# Mutating a nanobody against a Pycnococcus provasolii transcription factor

The target was a transcription factor from Pycnococcus provasolii, possibly a single domain of the full protein.

Target sequence: MVTEEMNPNQQREDSPTASEETQMDMEGGVRIHDDDPRITRVGFAKIDHTVMEGANLPAPAQPTLYIRKYSVNLGRRSKSQDNDVDLGDSMNISRQHASICYNFQKGHWELFVKGKNGLFHNRKPAPYQSPPIRLRSGDMIHIAAHVLTWTEAQRQ

Starting nanobody, numbered sequentially rather than by an antibody scheme: QVQLVESGGGLVQAGGSLRLSCTASGRTSGIYAMAWFRQAPGKEREFLATVFWSDGDTYYMDSVKGRFTISRDKGKNTVYLQMDSLKPEDTAVYYCTAYTLGADGRFYWGQGTQVTVSS

Backbone model:
């Protein structure tokens, strides 16, 4: 029996991600002119979208989506929902199934699981009510038959 | 469409071992991975380990790596969790889950089996 009382995402992310991200955080790269901790590197990413072989589904209309905003919605197509990543018509995918948002306080992108039927992030299951998941370049997301690869812009 | 039944829980002393089993039935051909979670009273459900169904590849959380072993038997549609060097902190209800892919992709859950580790 699946419990629906999985409680709030209070997962904290820590240390190993911080060390690997020093290069992109520009902590040491902030110029001496000290003026401008710009966030221009935020919002540059892409999503490569494929469907699994044998799923009997059409190829995605946008196999590559370039990201220039801080919030990306992923979900089933419907009249009332305009998703950035269109996950087709399957009723097992929620209209608001997932979102990818930049966390300005932590300086990285996060994946939020909003759909009741969950997803897989790399090798780790992420059912409904999973805590927010730190995303890194090269990460793969499986939602039903859809496979998404996340790639972040390099160093600024 | 997929039913999961766990077994093998019980009471064990710290330092002991226990093996959990979870058998899938129904429309199992779409299983992508099976996994174990646990939930202690008053805590959030915690992911432990995954086994991928086609190639048997595994993934473990650091908290159980080296003590727990996930494995599967495709012929019996069964996943196992061998738990060694058990600690009182391992006391929880252990849940099996299966994730299916394709148009009907979703998680299926078992009812859970209690593991109690006494000091």
């Amino acid at each position: 029996m699946v419990t629906e009382e999985m409680n709030p995402n209070q997962q904290r992310e820590d240390s190993p991600t911080a060390s690997e991200e020093t290069q992109m955080d520009m902590e040491g790269g902030v110029r001496i002119h000290d003026d401008d901790p710009r966030i221009t590197r935020v919002g540059f990413a892409k999503i490569d979208h494929t469907v699994m072989e044998g799923a009997n589904l059409p190829a995605p209309a946008q196999p590559t989506l370039y990201i220039r905003k801080y919030s990306v919605n992923l979900g089933r197509r419907s009249k009332s929902q305009d998703n950035d990543v269109d996950l087709g018509d399957s009723m097992n995918i929620s209209r608001q199934h997932a979102s990818i948002c930049y966390n300005f306080q932590k300086g990285h992108w996060e994946l939020f699981v909003k759909g009741k039927n969950g997803l897989f992030h790399n090798r780790k299951p992420a059912p409904y009510q999973s805590p927010p998941i730190r995303l890194r370049s090269g990460d793969m997301i499986h939602i039903a038959a859809h496979v998404l690869t996340w790639t972040e812009a390099q160093r600024q | 469409q997929v039913q999961l039944v766990e077994s093998g829980g019980g009471l064990v002393q710290a330092g002991g071992s226990l093996r959990l089993s979870c058998t899938a039935s129904g429309r199992t051909s779409g299983i992508y991975a099976m996994a174990w979670f646990r939930q202690a009273p008053g805590k959030e459900r915690e992911f432990l380990a995954t086994v991928f169904w086609s190639d048997g590849d595994t993934y473990y959380m650091d908290s159980v790596k080296g003590r727990f072993t996930i494995s599967r038997d495709k012929g019996k549609n069964t996943v196992y969790l061998q738990m060694d060097s058990l600690k009182p902190e391992d006391t929880a209800v252990y849940y099996c889950t299966a994730y299916t892919l394709g148009a009907d992709g979703r998680f299926y859950w078992g009812q859970g089996t209690q593991v109690t580790v006494s000091s």

The site combined strand residues of the target, including F120, P125 and H142, with loop residues such as M52, N117 and R123. Nothing was measured in a laboratory: all structures were predicted, and each effect was judged from the modelled interface. Every trial modified the baseline, the best design up to that point.

## G102N and R106T

In the binder's CDR3, G102 formed a backbone hydrogen bond with target A145, and R106 rested against target N117. Mutating both was strongly disfavored by the calculation. N102 found no steady partner, T106 only grazed N117, and binder T58 and A103 lost their hydrogen bonds. The loop may have needed glycine's flexibility or arginine's reach.

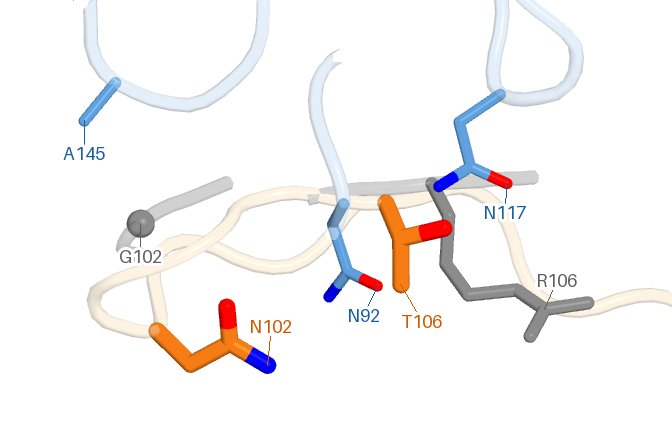
G102N and R106T beside target N92, N117 and A145, with old side chains in gray, new ones in orange and target residues in blue. Here and below, any dashes link polar atoms that lie close in one sampled model; the description keeps to bonds found in a majority of the models.

## Y99R and L101F

Binder Y99, in CDR3, lay against target L119 and F120 and hydrogen-bonded to the A144 backbone, while binder L101 touched target M52 and H142. The double mutant scored far below the baseline. It had no reliable pose, perhaps because charge or extra bulk disrupted a largely nonpolar patch.

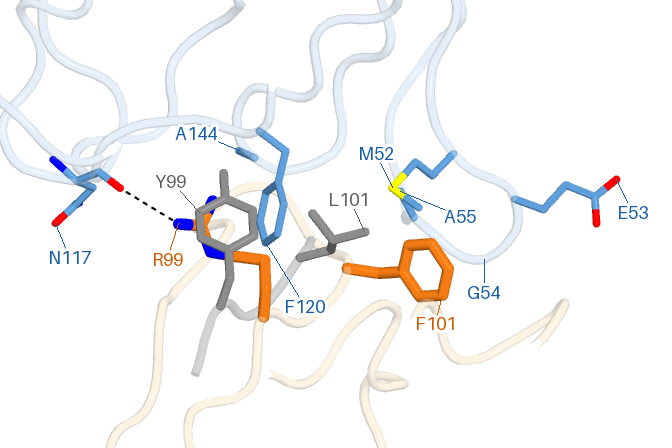
Y99R and L101F near target M52, F120 and A144.

## Y99N and G102L

This trial replaced the tyrosine beside target F120 and the glycine bonded to target A145. The pair was predicted to be very harmful. The model could not place the binder with confidence, and either the lost ring or a stiffer loop could have been responsible.

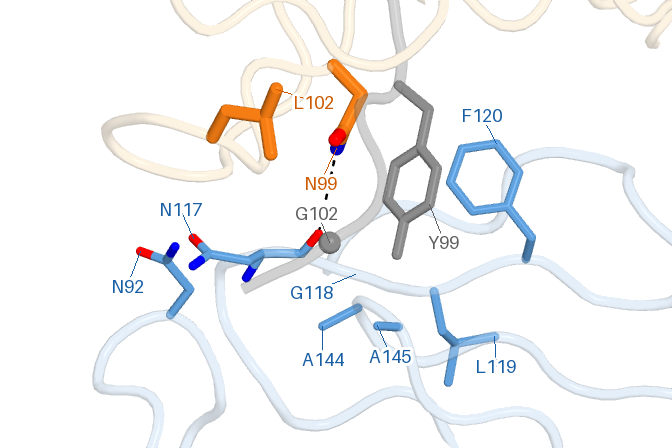
Y99N and G102L near target F120, A144 and A145.

## Y99L

Here leucine alone replaced the tyrosine that contacted target L119, F120 and A144. The calculation again disfavored the change heavily. With no dependable pose, the result suggested that hydrophobicity was not enough and that tyrosine's ring or hydroxyl mattered.

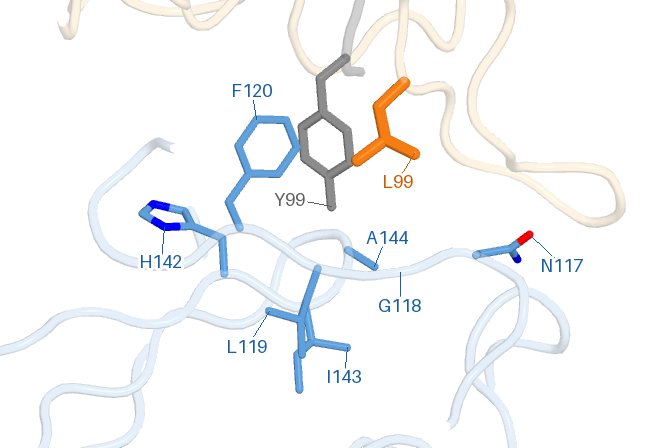
Y99L near target L119, F120 and A144.

## D104L

Binder D104, in CDR3, only brushed target N92. The leucine variant scored below the baseline. Its contact was equally marginal, while binder T50 lost its packing against target F120 and binder A103 its bond to target S90. Aspartate may have helped shape the loop.

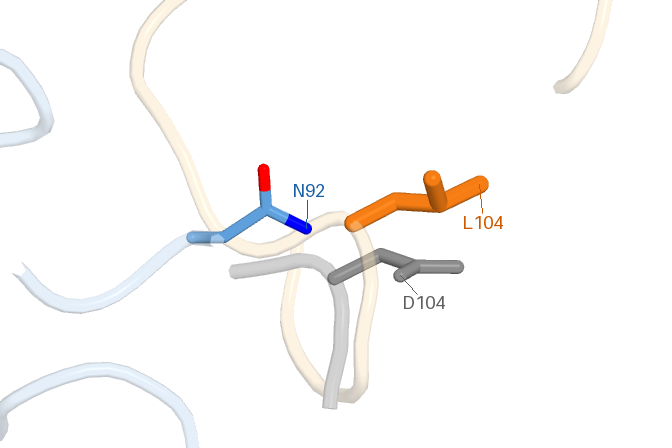
D104L beside target N92.

## Y59W and G105Y

Binder Y59, in CDR2, lay along target R123 and K124, and G105, in CDR3, skimmed target N92, N117 and A144. Enlarging both was predicted to be very harmful. No trustworthy pose emerged, possibly because one of the new rings lacked room.

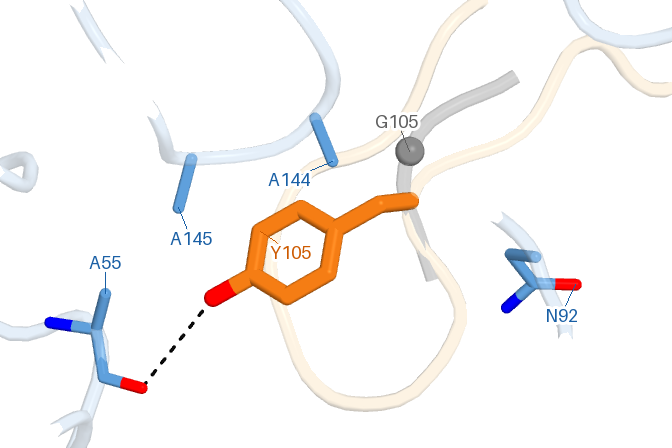
G105Y near target A55, N92, A144 and A145.

## A103P and G105M

The backbone of binder A103, in CDR3, hydrogen-bonded to target S90, while G105 sat at the edge of contact with N92, N117 and A144. Together the mutations fell far below the baseline, leaving the pose uncertain. Adding proline and removing glycine both restrict a backbone, which may have prevented the required turn.

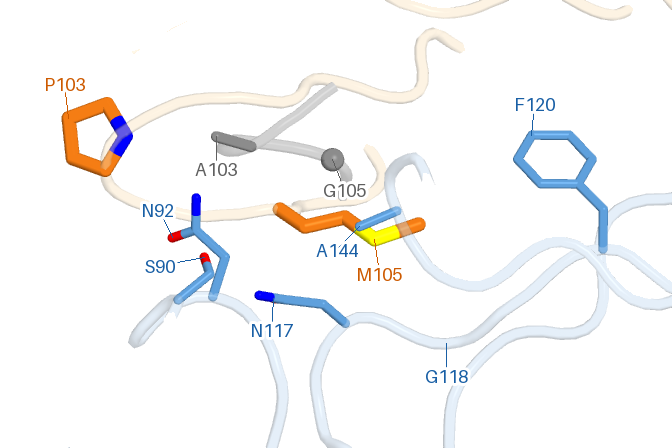
A103P and G105M near target S90, N92 and N117.

## A103F and F107P

Alongside the change at A103, the partner of target S90, this trial replaced CDR3 residue F107, which covered target G118 to F120 and P125 to P127. The combination was favored by the calculation and became the baseline.

The pose shifted. F103 packed against target M91, whereas P107 made no lasting contact. Binder Y32 and F52 gained target M52, and F52 also reached H142. Framework residue F37 left target P125 and P127, and binder T58 lost its bond to R123. The new seating apparently outweighed these losses, though neither mutation could be credited alone.

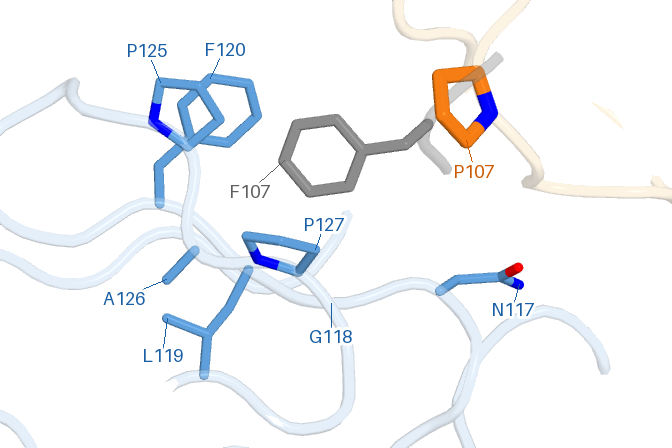
F107P near target F120, P125 and P127.

## Y32M

In the new baseline, CDR1 residue Y32 touched target M52, F120 and A144. Methionine was predicted to be harmful. It kept M52 and F120 but lost A144, and a new backbone bond from binder F103 to target N92 did not compensate. The broad ring probably filled this space better.

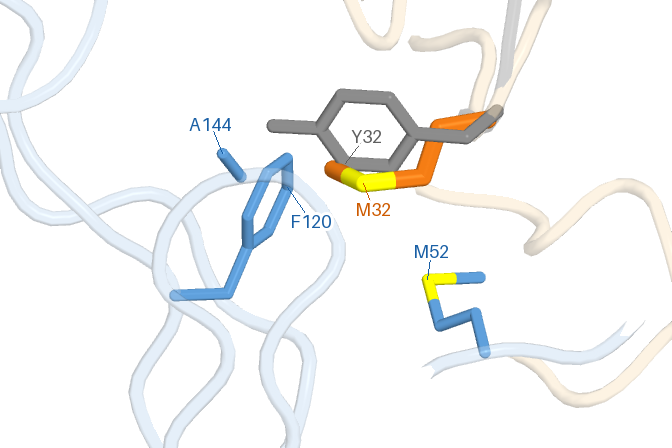
Y32M near target M52, F120 and A144.

## G105S

Binder G105 now made only glancing contact with target N92 and N117. Serine scored far below the baseline, even though the backbones of S105 and R106 both gained hydrogen bonds to N117. The contacts did not explain this result. A backbone shape accessible mainly to glycine would fit all the substitutions tried here.

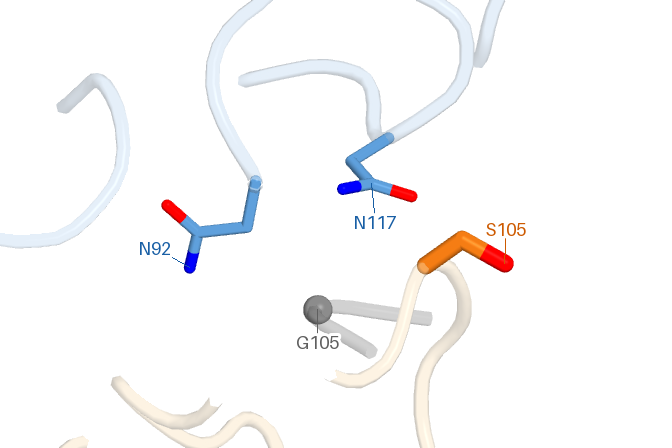
G105S beside target N92 and N117.

## F103R

Binder F103 rested on target M91. Arginine was predicted to be helpful and was carried forward with P107. It also packed against M91, so the contacts left the gain unexplained. Its long aliphatic stem may have preserved the packing while its charged tip suited the surrounding water.

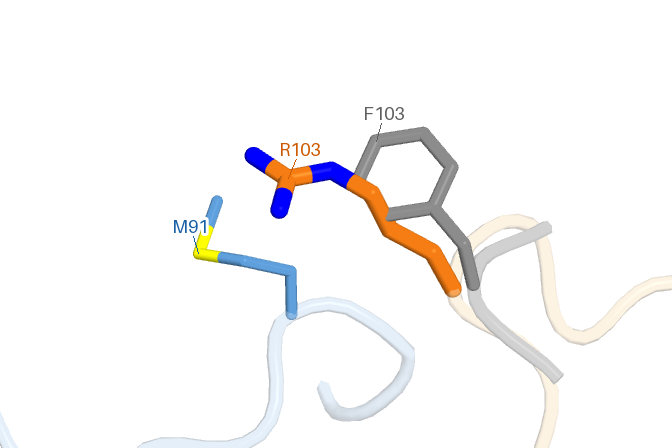
F103R beside target M91.

## T50R and Y99I

Binder T50, in CDR2, touched target F120 and hydrogen-bonded to the R123 backbone, and Y99 also leaned on F120. The calculation strongly disfavored replacing them. No convincing pose remained. Arginine may have crowded the site or repelled R123, but removing Y99 could have sufficed, as it had earlier.

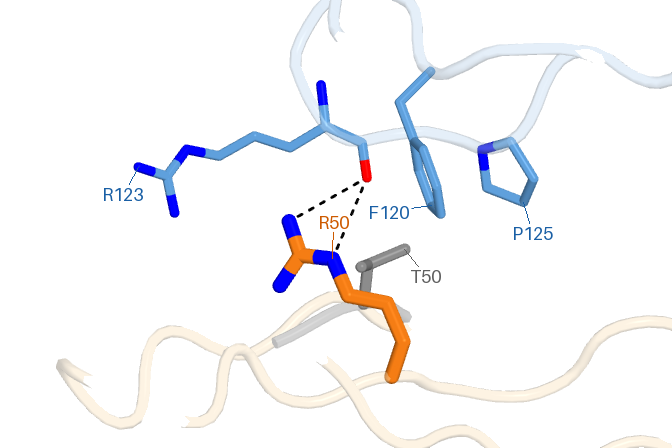
T50R near target F120, R123 and P125.

## L101I

By now, binder L101 packed against target A55, A144 and A145, with its backbone bonded to N92. Its isomer isoleucine was predicted to be very harmful. The backbone bond survived, but the packing disappeared, as did the contacts of binder G102 with N92 and R103 with M91. Branching nearer the backbone probably spoiled a close fit.

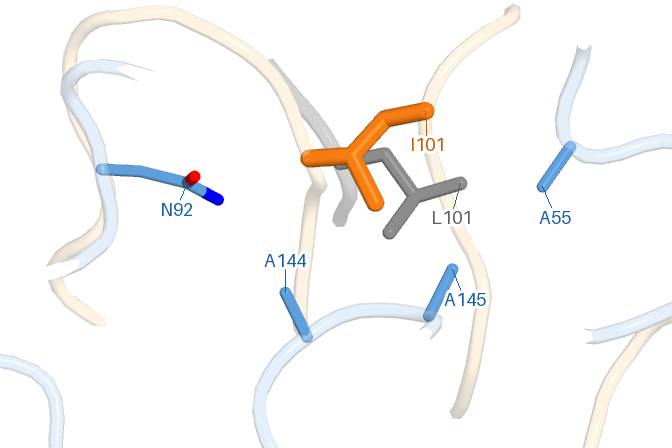
L101I near target A55, N92, A144 and A145.

## T100L and R103N

In CDR3, T100 scarcely reached target N92, while R103 lay on target M91. This double mutant scored far below the baseline. L100 had no steady contact, N103 merely brushed N92, and binder L101 and D104 lost their backbone bonds to target N92 and N117. Asparagine may have been too short for M91, although L100 could also have displaced the loop.

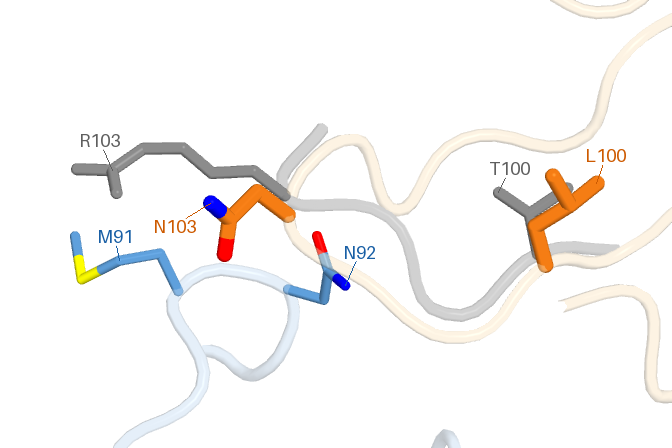
T100L and R103N near target M91 and N92.

## Y32N and R106Y

Binder Y32 bridged target M52, F120 and A144, whereas R106 hardly touched N117. The pair was heavily disfavored by the calculation. N32 kept only faint contacts, and binder L101 lost target A55. Y106 reached target Y128, binder Y99 gained P125, and the backbone bond to N117 passed from binder D104 to G105. As with Y32M, losing the ring was a plausible cause.

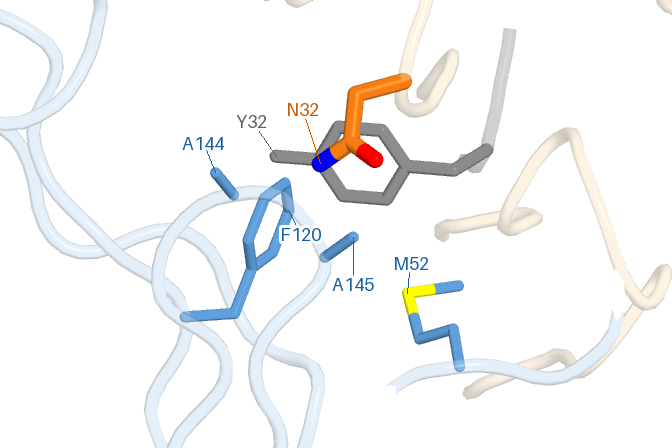
Y32N near target M52, F120, A144 and A145.

## The resulting design

The best design carried A103R and F107P relative to the start. It scored far above the starting nanobody, with a confidently predicted interface.

Final sequence: QVQLVESGGGLVQAGGSLRLSCTASGRTSGIYAMAWFRQAPGKEREFLATVFWSDGDTYYMDSVKGRFTISRDKGKNTVYLQMDSLKPEDTAVYYCTAYTLGRDGRPYWGQGTQVTVSS

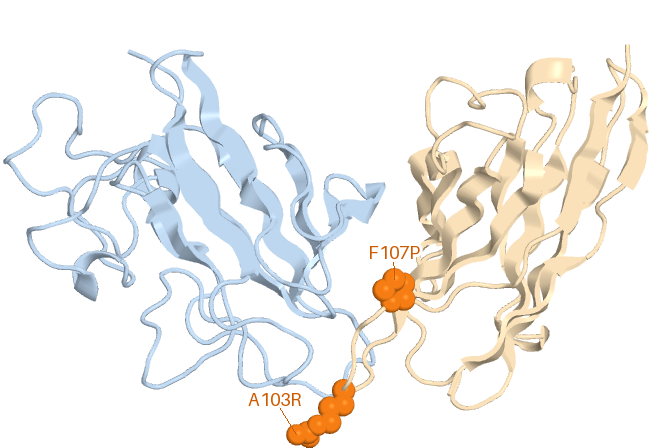
The final complex, with the target in pale blue, the binder in pale orange and side chains that differ from the start as orange spheres.

## What the predictions favor at this site

The modelled interface centred on target F120, surrounded by binder Y32, A33, T50, F52 and Y99, with tyrosine preferred at 32 and 99. Binder D57 formed a salt bridge with target R123, while F47, Y59 and M61 packed against K124. These arrangements persisted in the final model, though most were never tested individually.

In CDR3, the predictions favored leucine at 101 against the target's alanines and a long side chain at 103 against M91, with arginine above phenylalanine. Aspartate was preferred to leucine at 104, and glycine was preferred at 105. Binder L101, G102 and D104 supplied backbone bonds to target N92 and N117. Proline at 107 was supported only in combination with a change at 103.

The predictions argued against removing the rings at 32 and 99, placing isoleucine at 101 or adding a side chain at 105, even when a mutation brought new hydrogen bonds.